Fitting an antibody Fv to the helical face of a UPF0122 protein

A site that intersperses nonpolar side chains with aspartates and lysines poses a chemical problem: a binder must cover the hydrophobic surface without leaving charges buried and unpaired. Such a site spans the amino terminus and several helices of the target, UPF0122 protein GX336_00485 from Halanaerobiales. Every structure and binding outcome described here is computed rather than measured.

Target sequence: MLDKVIEIGILFDFYGSLLTGKQQETIQLYYYQDLSLSEIAERLEISRQGVYDHLHRAEEALRDYEEKLGLINRYKLLKNELDELEKAIKEYQIENTVKSNLIKRVEKIKKHL

Starting Fv: VH: QVQLQESGPGLVKPSETLSLTCTVSGFSISFDTWHWVRQAPGKGLEWLGVIYLFRRTLYNTPFTSRLTISVDTSKNQFSLKLSSVTAADTAVYYCARTDSFDGDHWGQGTLVTVSS VL: EIVLTQSPDFQSVTPKEKVTITCRASQSVDDELHWYQQKPDQSPKLLIKHAKTLQSGIPSRFSGSGSGTDFTLTINSLEAEDAATYYCQQGLRPSATFGQGTKLEIK

Computed backbone of the complex, before any changes:
């Protein structure tokens, strides 16, 4: 339903800081503030084509970072395993203090993701 | 297989809050995108909003003041709250999952009637 | 807001005929236009993603074309099971919007 908007949002959360300042600003204006190409062009004092080119290059750079680094895929795999581990700990019949401590350690690991 | 199931009250009084839950099975809710869509009787589809990674939300503009979408990862559920309902909010409510690499997955829908 | 206008609103069709449904966007949506089928009392079902990409499990008699503002869903050799309401949906910009729907019935 909003495939590209959501894809770019996720990629920007992981890799946005690796973009140039102009690319970051353009992504934020277009995807987060919902400005049109013309509105961005007026604000940044460049052509509509210039805005489009900045967006296109930023989007391709974000996809290239994930292709090479795979941080989103790794996050998915680790998150799923940690969620399954937490579920398993909750289902075991173990002493409540031990169970609570194990869950706290799992939650602490999740925060480092 | 991924399955989605809506649940909640079928009848809500005007001015109250409509509250629905979508229970997800066969997949962890933590990572994909989760939509609410509704359909008034005899009418077309209307997108309400989405919640996705890092608990970001996007809401359809007319609903921004009334709509909240939230996630409970421990129960593998996401929820809809729509405040101050009127008869115009009577609809079948669908939850749906989307993924850029996969097809969509829809719940079977649940009718919510707003009536005195 | 991006408004999607479908044509026709309703069509009664003889089996095995070719059916064409159009969707016009009020502004360009690039290729972020999707087609859904909804049979009576059922959930919507995605047929075509990104204007032209046929989804897994969808019969090859369904096809999509277009980009920008003008899009077409085509059903070659309509079958009785294709009686449904069809929606286009744009996903380029939030808020996501649907067309008003096209209802197909079998003569």
């Amino acid at each position: 339903m909003l495939d590209k908007v959501i894809e770019i949002g996720i990629l920007f959360d992981f890799y946005g800081s690796l973009l140039t300042g102009k690319q970051q600003e353009t992504i934020q204006l277009y995807y987060y503030q919902d400005l049109s190409l013309s509105e961005i062009a007026e604000r940044l004092e460049i052509s509509r084509q210039g805005v489009y080119d900045h967006l296109h290059r930023a989007e391709e750079a974000l996809r290239d970072y994930e292709e090479k680094l795979g941080l989103i895929n790794r996050y998915k795999l680790l998150k799923n395993e940690l969620d399954e581990l937490e579920k398993a700990i909750k289902e075991y019949q173990i002493e409540n203090t031990v169970k609570s401590n194990l869950i706290k350690r799992v939650e602490k690991i999740k925060k480092h993701l | 297989q991924v399955q989605l199931q809506e649940s909640g009250p079928g009848l809500v009084k005007p001015s109250e809050t409509l509250s629905l839950t979508c229970t997800v099975s066969g997949f962890s809710i933590s990572f994909d995108t989760w939509h609410w869509v509704r359909q008034a009787p005899g009418k077309g589809l209307e997108w309400l909003g989405v919640i996705y990674l890092f608990r970001r939300t996007l809401y359809n503009t007319p609903f921004t003041s009334r709509l909240t979408i939230s996630v409970d990862t421990s129960k593998n559920q996401f929820s809809l709250k729509l405040s101050s309902v009127t008869a115009a909010d009577t609809a079948v409510y669908y939850c749906a999952r989307t993924d850029s690499f996969d097809g969509d997955h829809w719940g079977q829908g649940t009718l919510v009637t707003v009536s005195s | 807001e991006i408004v999607l206008t479908q044509s026709p609103d309703f069509q009664s069709v003889t089996p095995k005929e070719k059916v064409t449904i159009t969707c016009r966007a009020s502004q360009s949506v690039d290729d972020e236009l999707h087609w859904y089928q909804q049979k009576p009392d059922q959930s919507p079902k995605l047929l075509i993603k990104h204007a032209k990409t046929l989804q897994s499990g969808i019969p090859s008699r369904f096809s999509g074309s277009g980009s920008g503002t003008d899009f077409t869903l085509t059903i070659n050799s309509l079958e009785a099971e294709d009686a449904a309401t069809y929606y286009c949906q744009q996903g380029l910009r939030p808020s996501a919007t649907f067309g008003q729907g096209t209802k197909l019935e079998i003569k």

Numbering is sequential along each chain and follows no antibody scheme. Binder residues are labelled heavy-chain or light-chain, and unlabelled residues are the target's. Each mutant is made from, and compared with, the best design so far, called the parent.

With heavy-chain Phe54Leu + light-chain Leu92Phe, predicted association improves, and this mutant becomes the parent. The leucine gives up the old ring's contact with Phe14, while light-chain position 92 still only grazes Val5 and Tyr30. A new salt bridge from heavy-chain Arg55 to Asp13 may help, but neither swap can be credited alone.

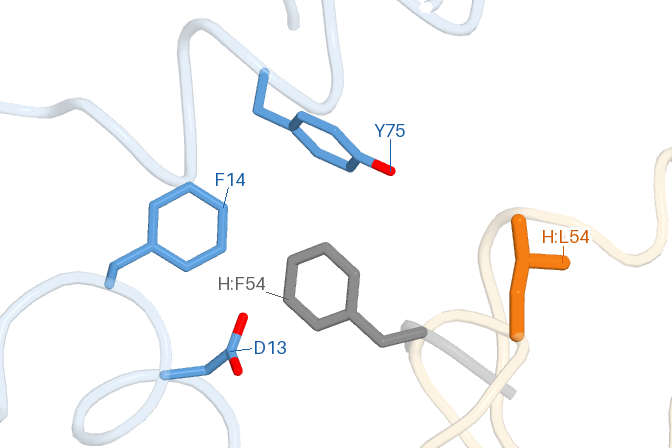
Heavy-chain Phe54Leu near Asp13, Phe14 and Tyr75, with the old side chain gray, the new one orange and target residues blue. These views use one predicted model apiece and draw its polar contacts as dashes; only those that persist from model to model count as bonds in the text.

Light-chain His34Val + Lys49Asn + Gln89Ser is predicted to make the Fv a looser binder. The lysine's salt bridge to Asp3 disappears, as does the glutamine's hydrogen bond to the Met1 backbone. Met1 also loses heavy-chain Val37 and Trp106, suggesting a poorer seat between the variable domains.

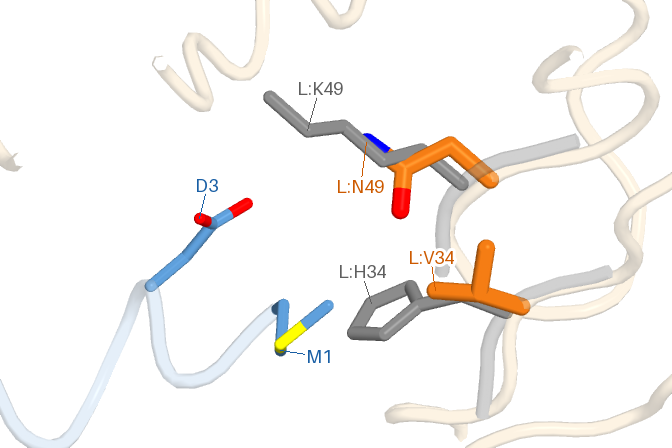
Light-chain Lys49Asn and His34Val beside Met1 and Asp3.

For heavy-chain Phe31Leu + light-chain Glu32Tyr, the computed takeaway is that binding holds steady, so the parent stays. Leucine lies against Lys76, Lys79 and Asn80 as phenylalanine does, and the tyrosine reaches Asp3 as well as Lys4. New hydrogen bonds to Asp3 and Lys4 may offset lost salt bridges to Asp3 and Asp13.

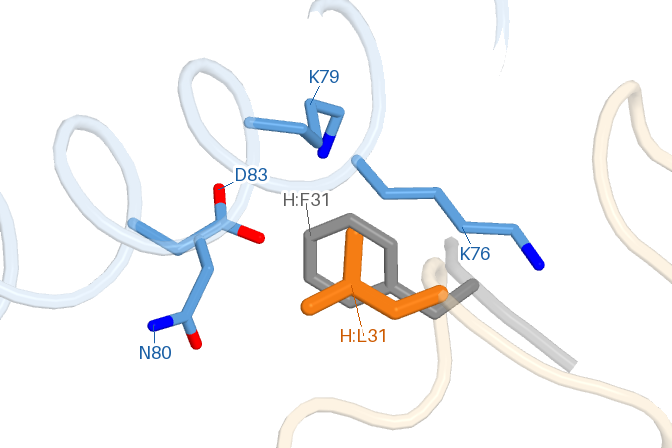
Heavy-chain Phe31Leu beside Lys76, Lys79 and Asn80.

With heavy-chain His35Ile + light-chain Ser95Tyr, modelled association deteriorates sharply. In the parent, the histidine rests against Met1 and the serine brushes Asp34. A branched or bulky replacement could crowd either spot, but no reliable complex emerges to show this.

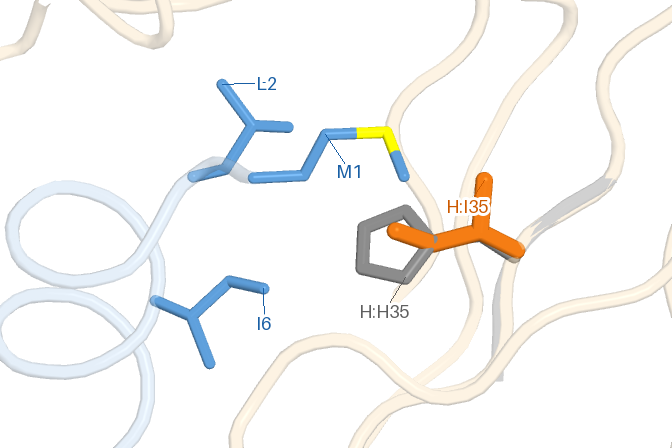
Heavy-chain His35Ile laid onto the parent's pose, with Met1, Leu2 and Ile6.

Heavy-chain Thr33Met + light-chain Ala96Ile is expected to give a far looser binder. The small original residues fit against Ile6 and Leu2, respectively. Larger ones may lack room, although the mutant's placement is too uncertain to confirm it.

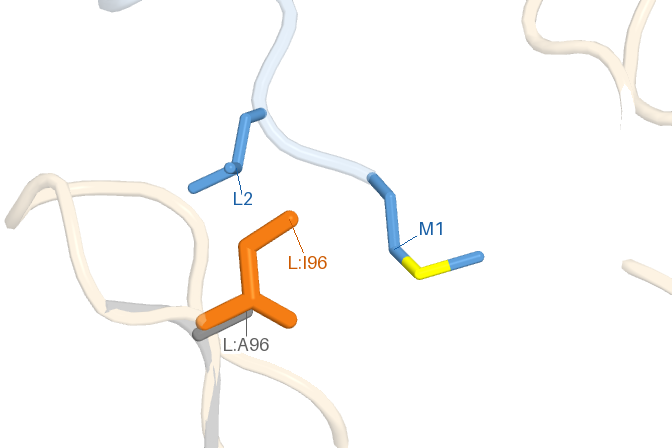
Light-chain Ala96Ile laid onto the parent's pose, with Met1 and Leu2.

For heavy-chain Ser30Glu + Leu58Val + light-chain Ala96Lys, the prediction is that binding deteriorates greatly. The replaced heavy-chain residues touch the target only lightly, whereas the alanine sits against Leu2. A long, charged lysine there is a plausible cause, though no dependable structure supports the inference.

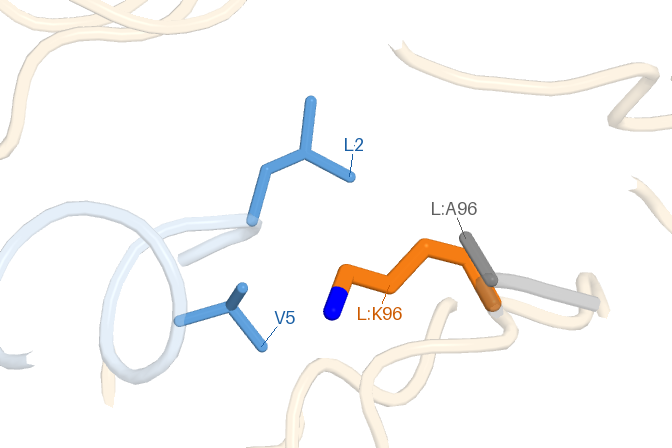
Light-chain Ala96Lys beside Leu2 and Val5.

With heavy-chain Ser30Pro + light-chain Lys49Tyr, computed association seems to hold, and neither swap is kept. Proline, like serine, only skims Lys79. Tyrosine forfeits the salt bridge to Asp3, suggesting that this pair is dispensable and that the earlier light-chain triple mutant suffers mainly around Met1.

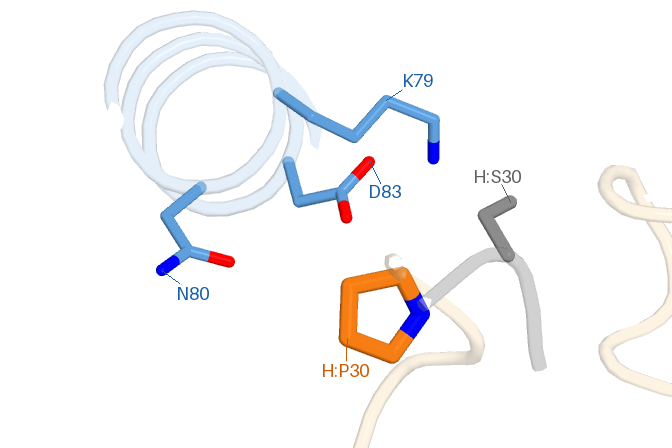
Heavy-chain Ser30Pro beside Lys79, Asn80 and Asp83.

Heavy-chain Tyr52Asn + light-chain Gly91Phe + Phe92Thr is predicted to loosen binding greatly. The tyrosine covers Ile6, Gly9 and Ile10, while the small, polar asparagine reaches only Ile10. The new phenylalanine presses on Asp3, Val5 and Ile6, and light-chain Gln89 loses its hydrogen bond to Met1. Both poorer helix coverage and crowding near the terminus may contribute.

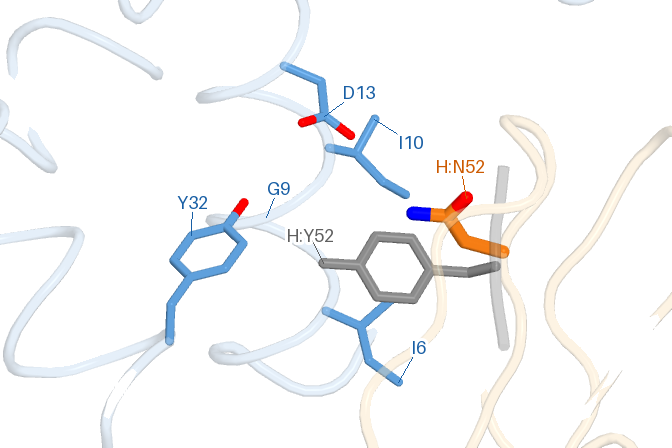
Heavy-chain Tyr52Asn beside Ile6, Gly9 and Ile10.

For heavy-chain Ile29Val + Phe31Leu + Thr33Ser, the modelled result is that binding improves, and all three swaps are carried forward. The valine makes no lasting contact, the leucine retains Lys76, Lys79 and Asn80, and the serine eases off Ile6. Heavy-chain Leu53 now meets Tyr75 and Lys76, although heavy-chain Arg55 loses its salt bridge. Smaller side chains in CDR-H1 may let CDR-H2 settle differently.

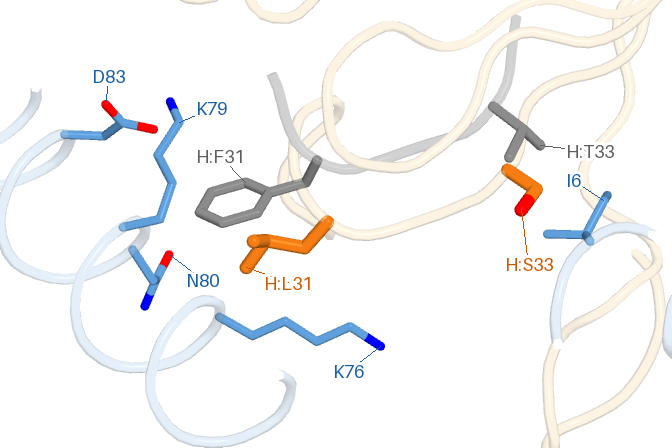
Heavy-chain Phe31Leu and Thr33Ser with Ile6, Lys76, Lys79 and Asn80.

With heavy-chain Phe101Asp + light-chain Ala96Gly, predicted association holds, leaving the parent in place. Heavy-chain position 101 has no stable partner in either form. Glycine largely relinquishes Leu2, perhaps balanced by new contact between light-chain His34 and Met1.

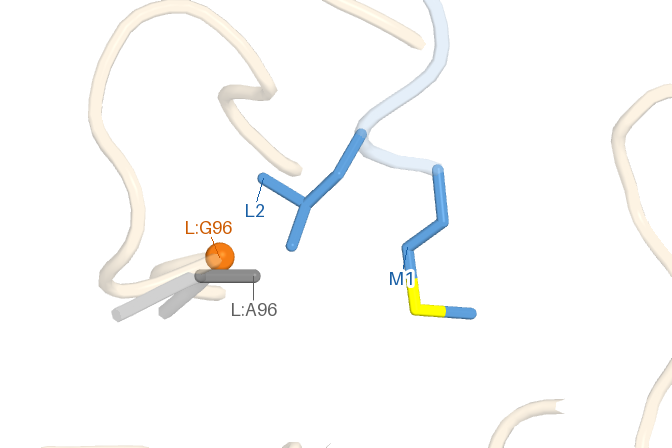
Light-chain Ala96Gly beside Met1 and Leu2.

Heavy-chain Leu54Tyr + light-chain Gly91Ile is expected to make a much looser binder. In the parent, the leucine contacts Asp13, Phe14 and Tyr75, and the glycine lies close to Met1, Leu2 and Val5. The mutant cannot be placed reliably, but isoleucine may obstruct that close approach.

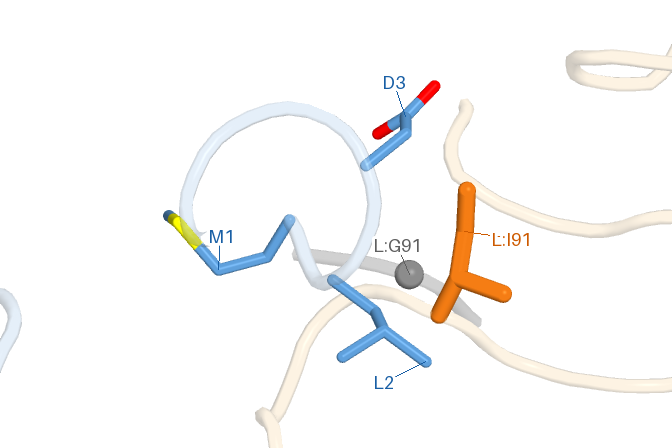
Light-chain Gly91Ile beside Met1, Leu2 and Asp3.

For heavy-chain Tyr52Leu + light-chain Ala96Gly, the computed takeaway is that binding improves, and both swaps enter the parent. Leucine keeps Ile6 and Ile10 and adds Gly9, while heavy-chain Arg56 gains packing and a hydrogen bond with Tyr32. The glycine again withdraws from Leu2. Since its previous pairing is neutral, the likelier contributor is leucine, which may suit the hollow that Gly9 leaves on the helix.

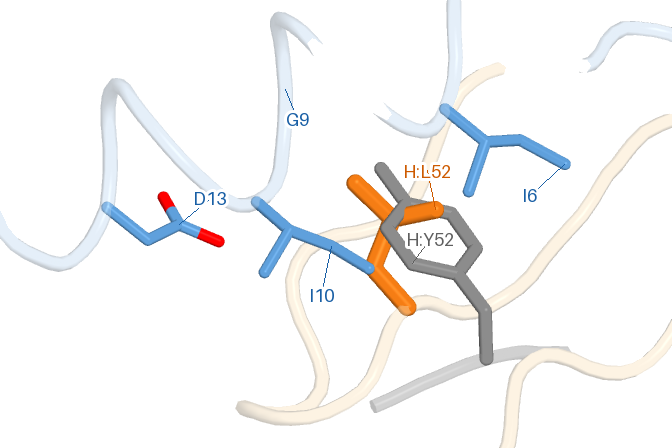
Heavy-chain Tyr52Leu beside Ile6, Gly9 and Ile10.

With heavy-chain Leu54Phe + light-chain Phe92Lys, modelled association is about unchanged, and the parent stays. The restored ring adds Ile10, Asp13 and Ile72 to its partners Phe14 and Tyr75, while the lysine remains peripheral. Heavy-chain Leu53 loses Phe14, so neighbouring side chains may simply be trading surface.

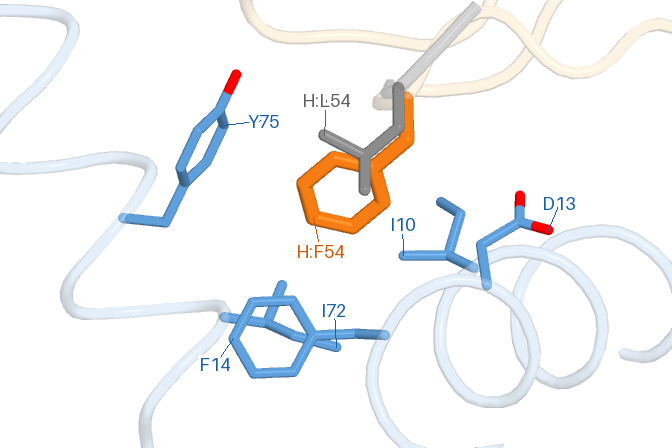
Heavy-chain Leu54Phe among Ile10, Phe14, Ile72 and Tyr75.

Heavy-chain Leu31Tyr + Thr98Val + light-chain Gly91Phe is predicted to bind far more loosely. The tyrosine adds hydrogen bonds to Asp83 and the backbone of Lys79 and Asn80, but valine lacks the hydroxyl with which threonine can bond to Met1. The phenylalanine again meets Asp3, Val5 and Ile6. The Fv shifts, and Met1 parts from heavy-chain His35, Val37 and Trp47, a loss that probably outweighs the gains.

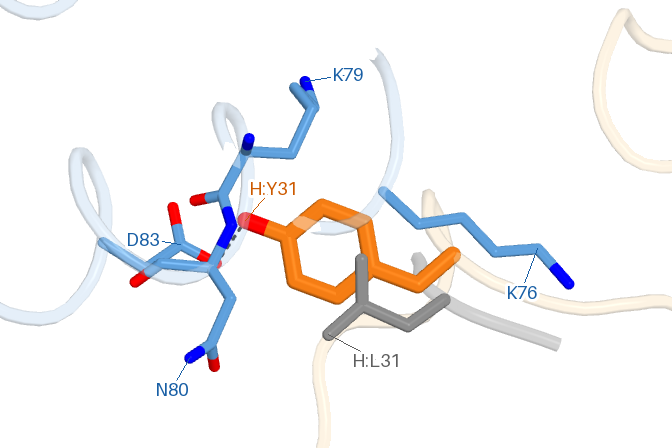
Heavy-chain Leu31Tyr beside Lys79, Asn80 and Asp83.

For heavy-chain Ser30Pro + Leu52Ser + light-chain Gly91Glu, the prediction is that binding deteriorates severely. The swaps remove the leucine covering Ile6, Gly9 and Ile10 and introduce a carboxylate near Asp3. Either could be costly, but without a trustworthy complex the cause remains open.

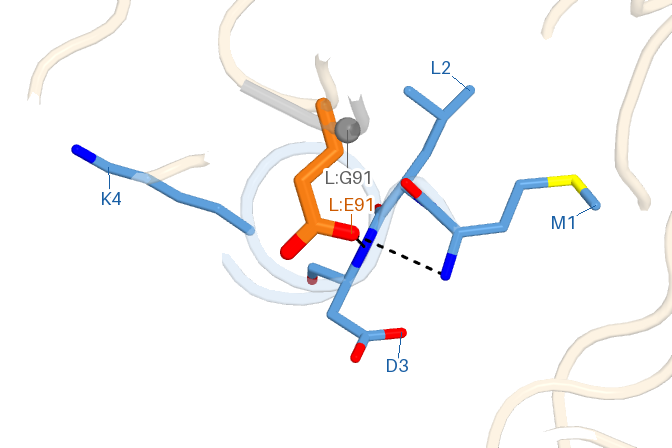
Light-chain Gly91Glu beside Met1, Leu2, Asp3 and Lys4.

With heavy-chain Thr98Tyr + light-chain Arg93His, computed association deteriorates. The tyrosine contacts Asp3 and Ile6, giving up the threonine's hold on Met1. Histidine hydrogen-bonds to Asp34 and Leu35 but lacks the arginine's salt bridge to Asp34 and its hydrogen bonds to Tyr30. Either loss could account for the decline.

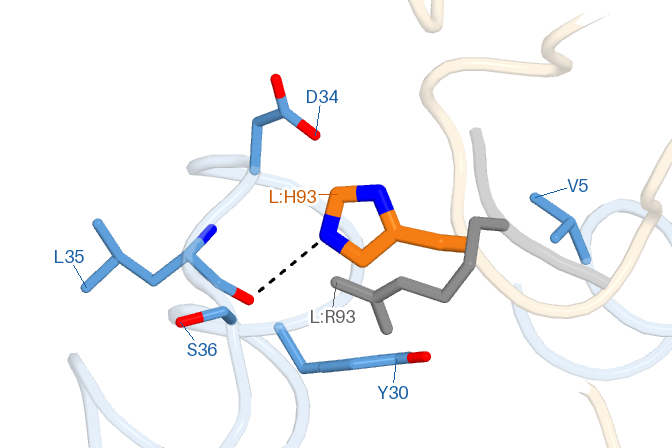
Light-chain Arg93His beside Tyr30, Asp34 and Leu35.

Heavy-chain Arg56Ser + light-chain Arg93Asn is expected to give a looser binder. Salt bridges to Asp13 and Asp34 give way to hydrogen bonds from neutral side chains, and the arginines' contacts with Tyr32 and Tyr30 vanish. These acidic, aromatic patches appear to reward both charge and reach.

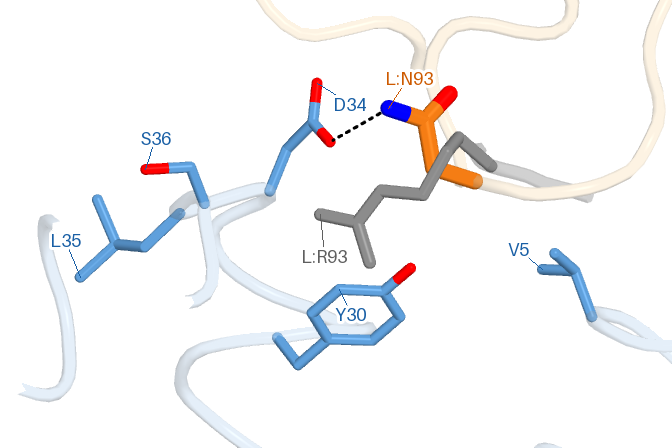
Light-chain Arg93Asn beside Tyr30, Asp34 and Leu35.

For heavy-chain Leu53Ile + light-chain Pro94Leu, the modelled result is that binding holds steady, and neither swap is kept. Isoleucine preserves contact with Ile10, Phe14, Tyr75 and Lys76. The new leucine retains Asp34 but loses the proline's contacts with Val5 and Tyr31, apparently at little cost.

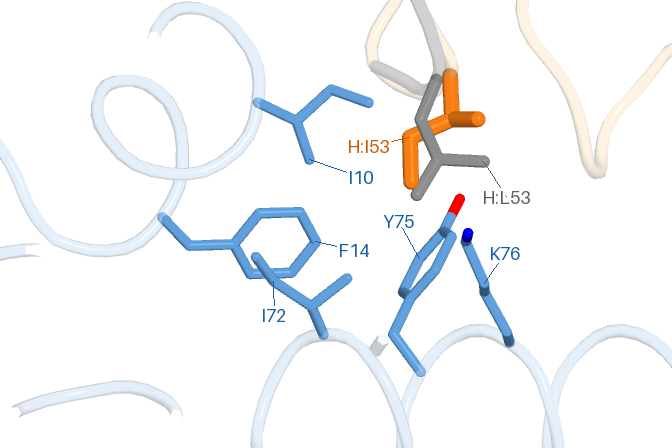
Heavy-chain Leu53Ile among Ile10, Phe14, Tyr75 and Lys76.

The best design overall carries heavy-chain Ile29Val + Phe31Leu + Thr33Ser + Tyr52Leu + Phe54Leu and light-chain Leu92Phe + Ala96Gly. Its interface is confidently modelled, and its predicted binding is far better than that of the starting Fv.

Final Fv: VH: QVQLQESGPGLVKPSETLSLTCTVSGFSVSLDSWHWVRQAPGKGLEWLGVILLLRRTLYNTPFTSRLTISVDTSKNQFSLKLSSVTAADTAVYYCARTDSFDGDHWGQGTLVTVSS VL: EIVLTQSPDFQSVTPKEKVTITCRASQSVDDELHWYQQKPDQSPKLLIKHAKTLQSGIPSRFSGSGSGTDFTLTINSLEAEDAATYYCQQGFRPSGTFGQGTKLEIK

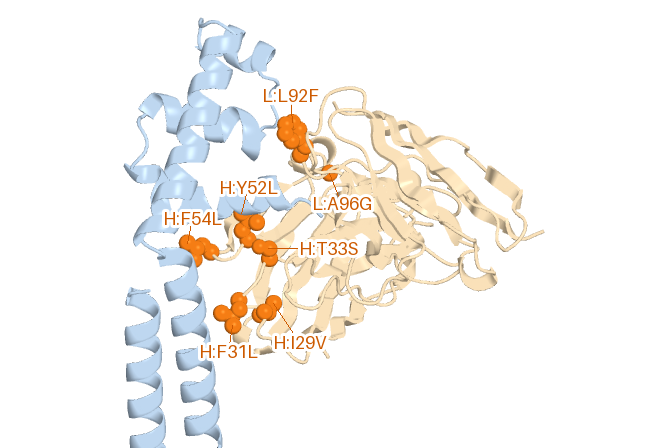
The final complex, with the target pale blue, the binder pale orange and side chains that differ from the start as orange spheres.

The predictions favor a binder that seats Met1 between its variable domains, against heavy-chain His35, Val37, Trp47 and Trp106 and light-chain His34, with heavy-chain Thr98 and light-chain Gln89 hydrogen-bonding to its backbone. They favor nonpolar side chains at heavy-chain positions 52 to 54, over Ile6, Ile10, Phe14 and Tyr75, where leucine suffices. Arginines at heavy-chain 56 and light-chain 93 suit the patches formed by Asp13 with Tyr32 and by Asp34 with Tyr30.

Small residues are preferred at heavy-chain 33 and light-chain 91 and 96, whereas light-chain 49 and 92 appear more permissive. Every mutant that replaces light-chain Gly91 fares far worse in prediction, although always alongside other swaps. On this evidence, a design should avoid bulk around the target's amino terminus, small polar residues at heavy-chain 52 and shorter substitutes for those arginines, even when new contacts form elsewhere.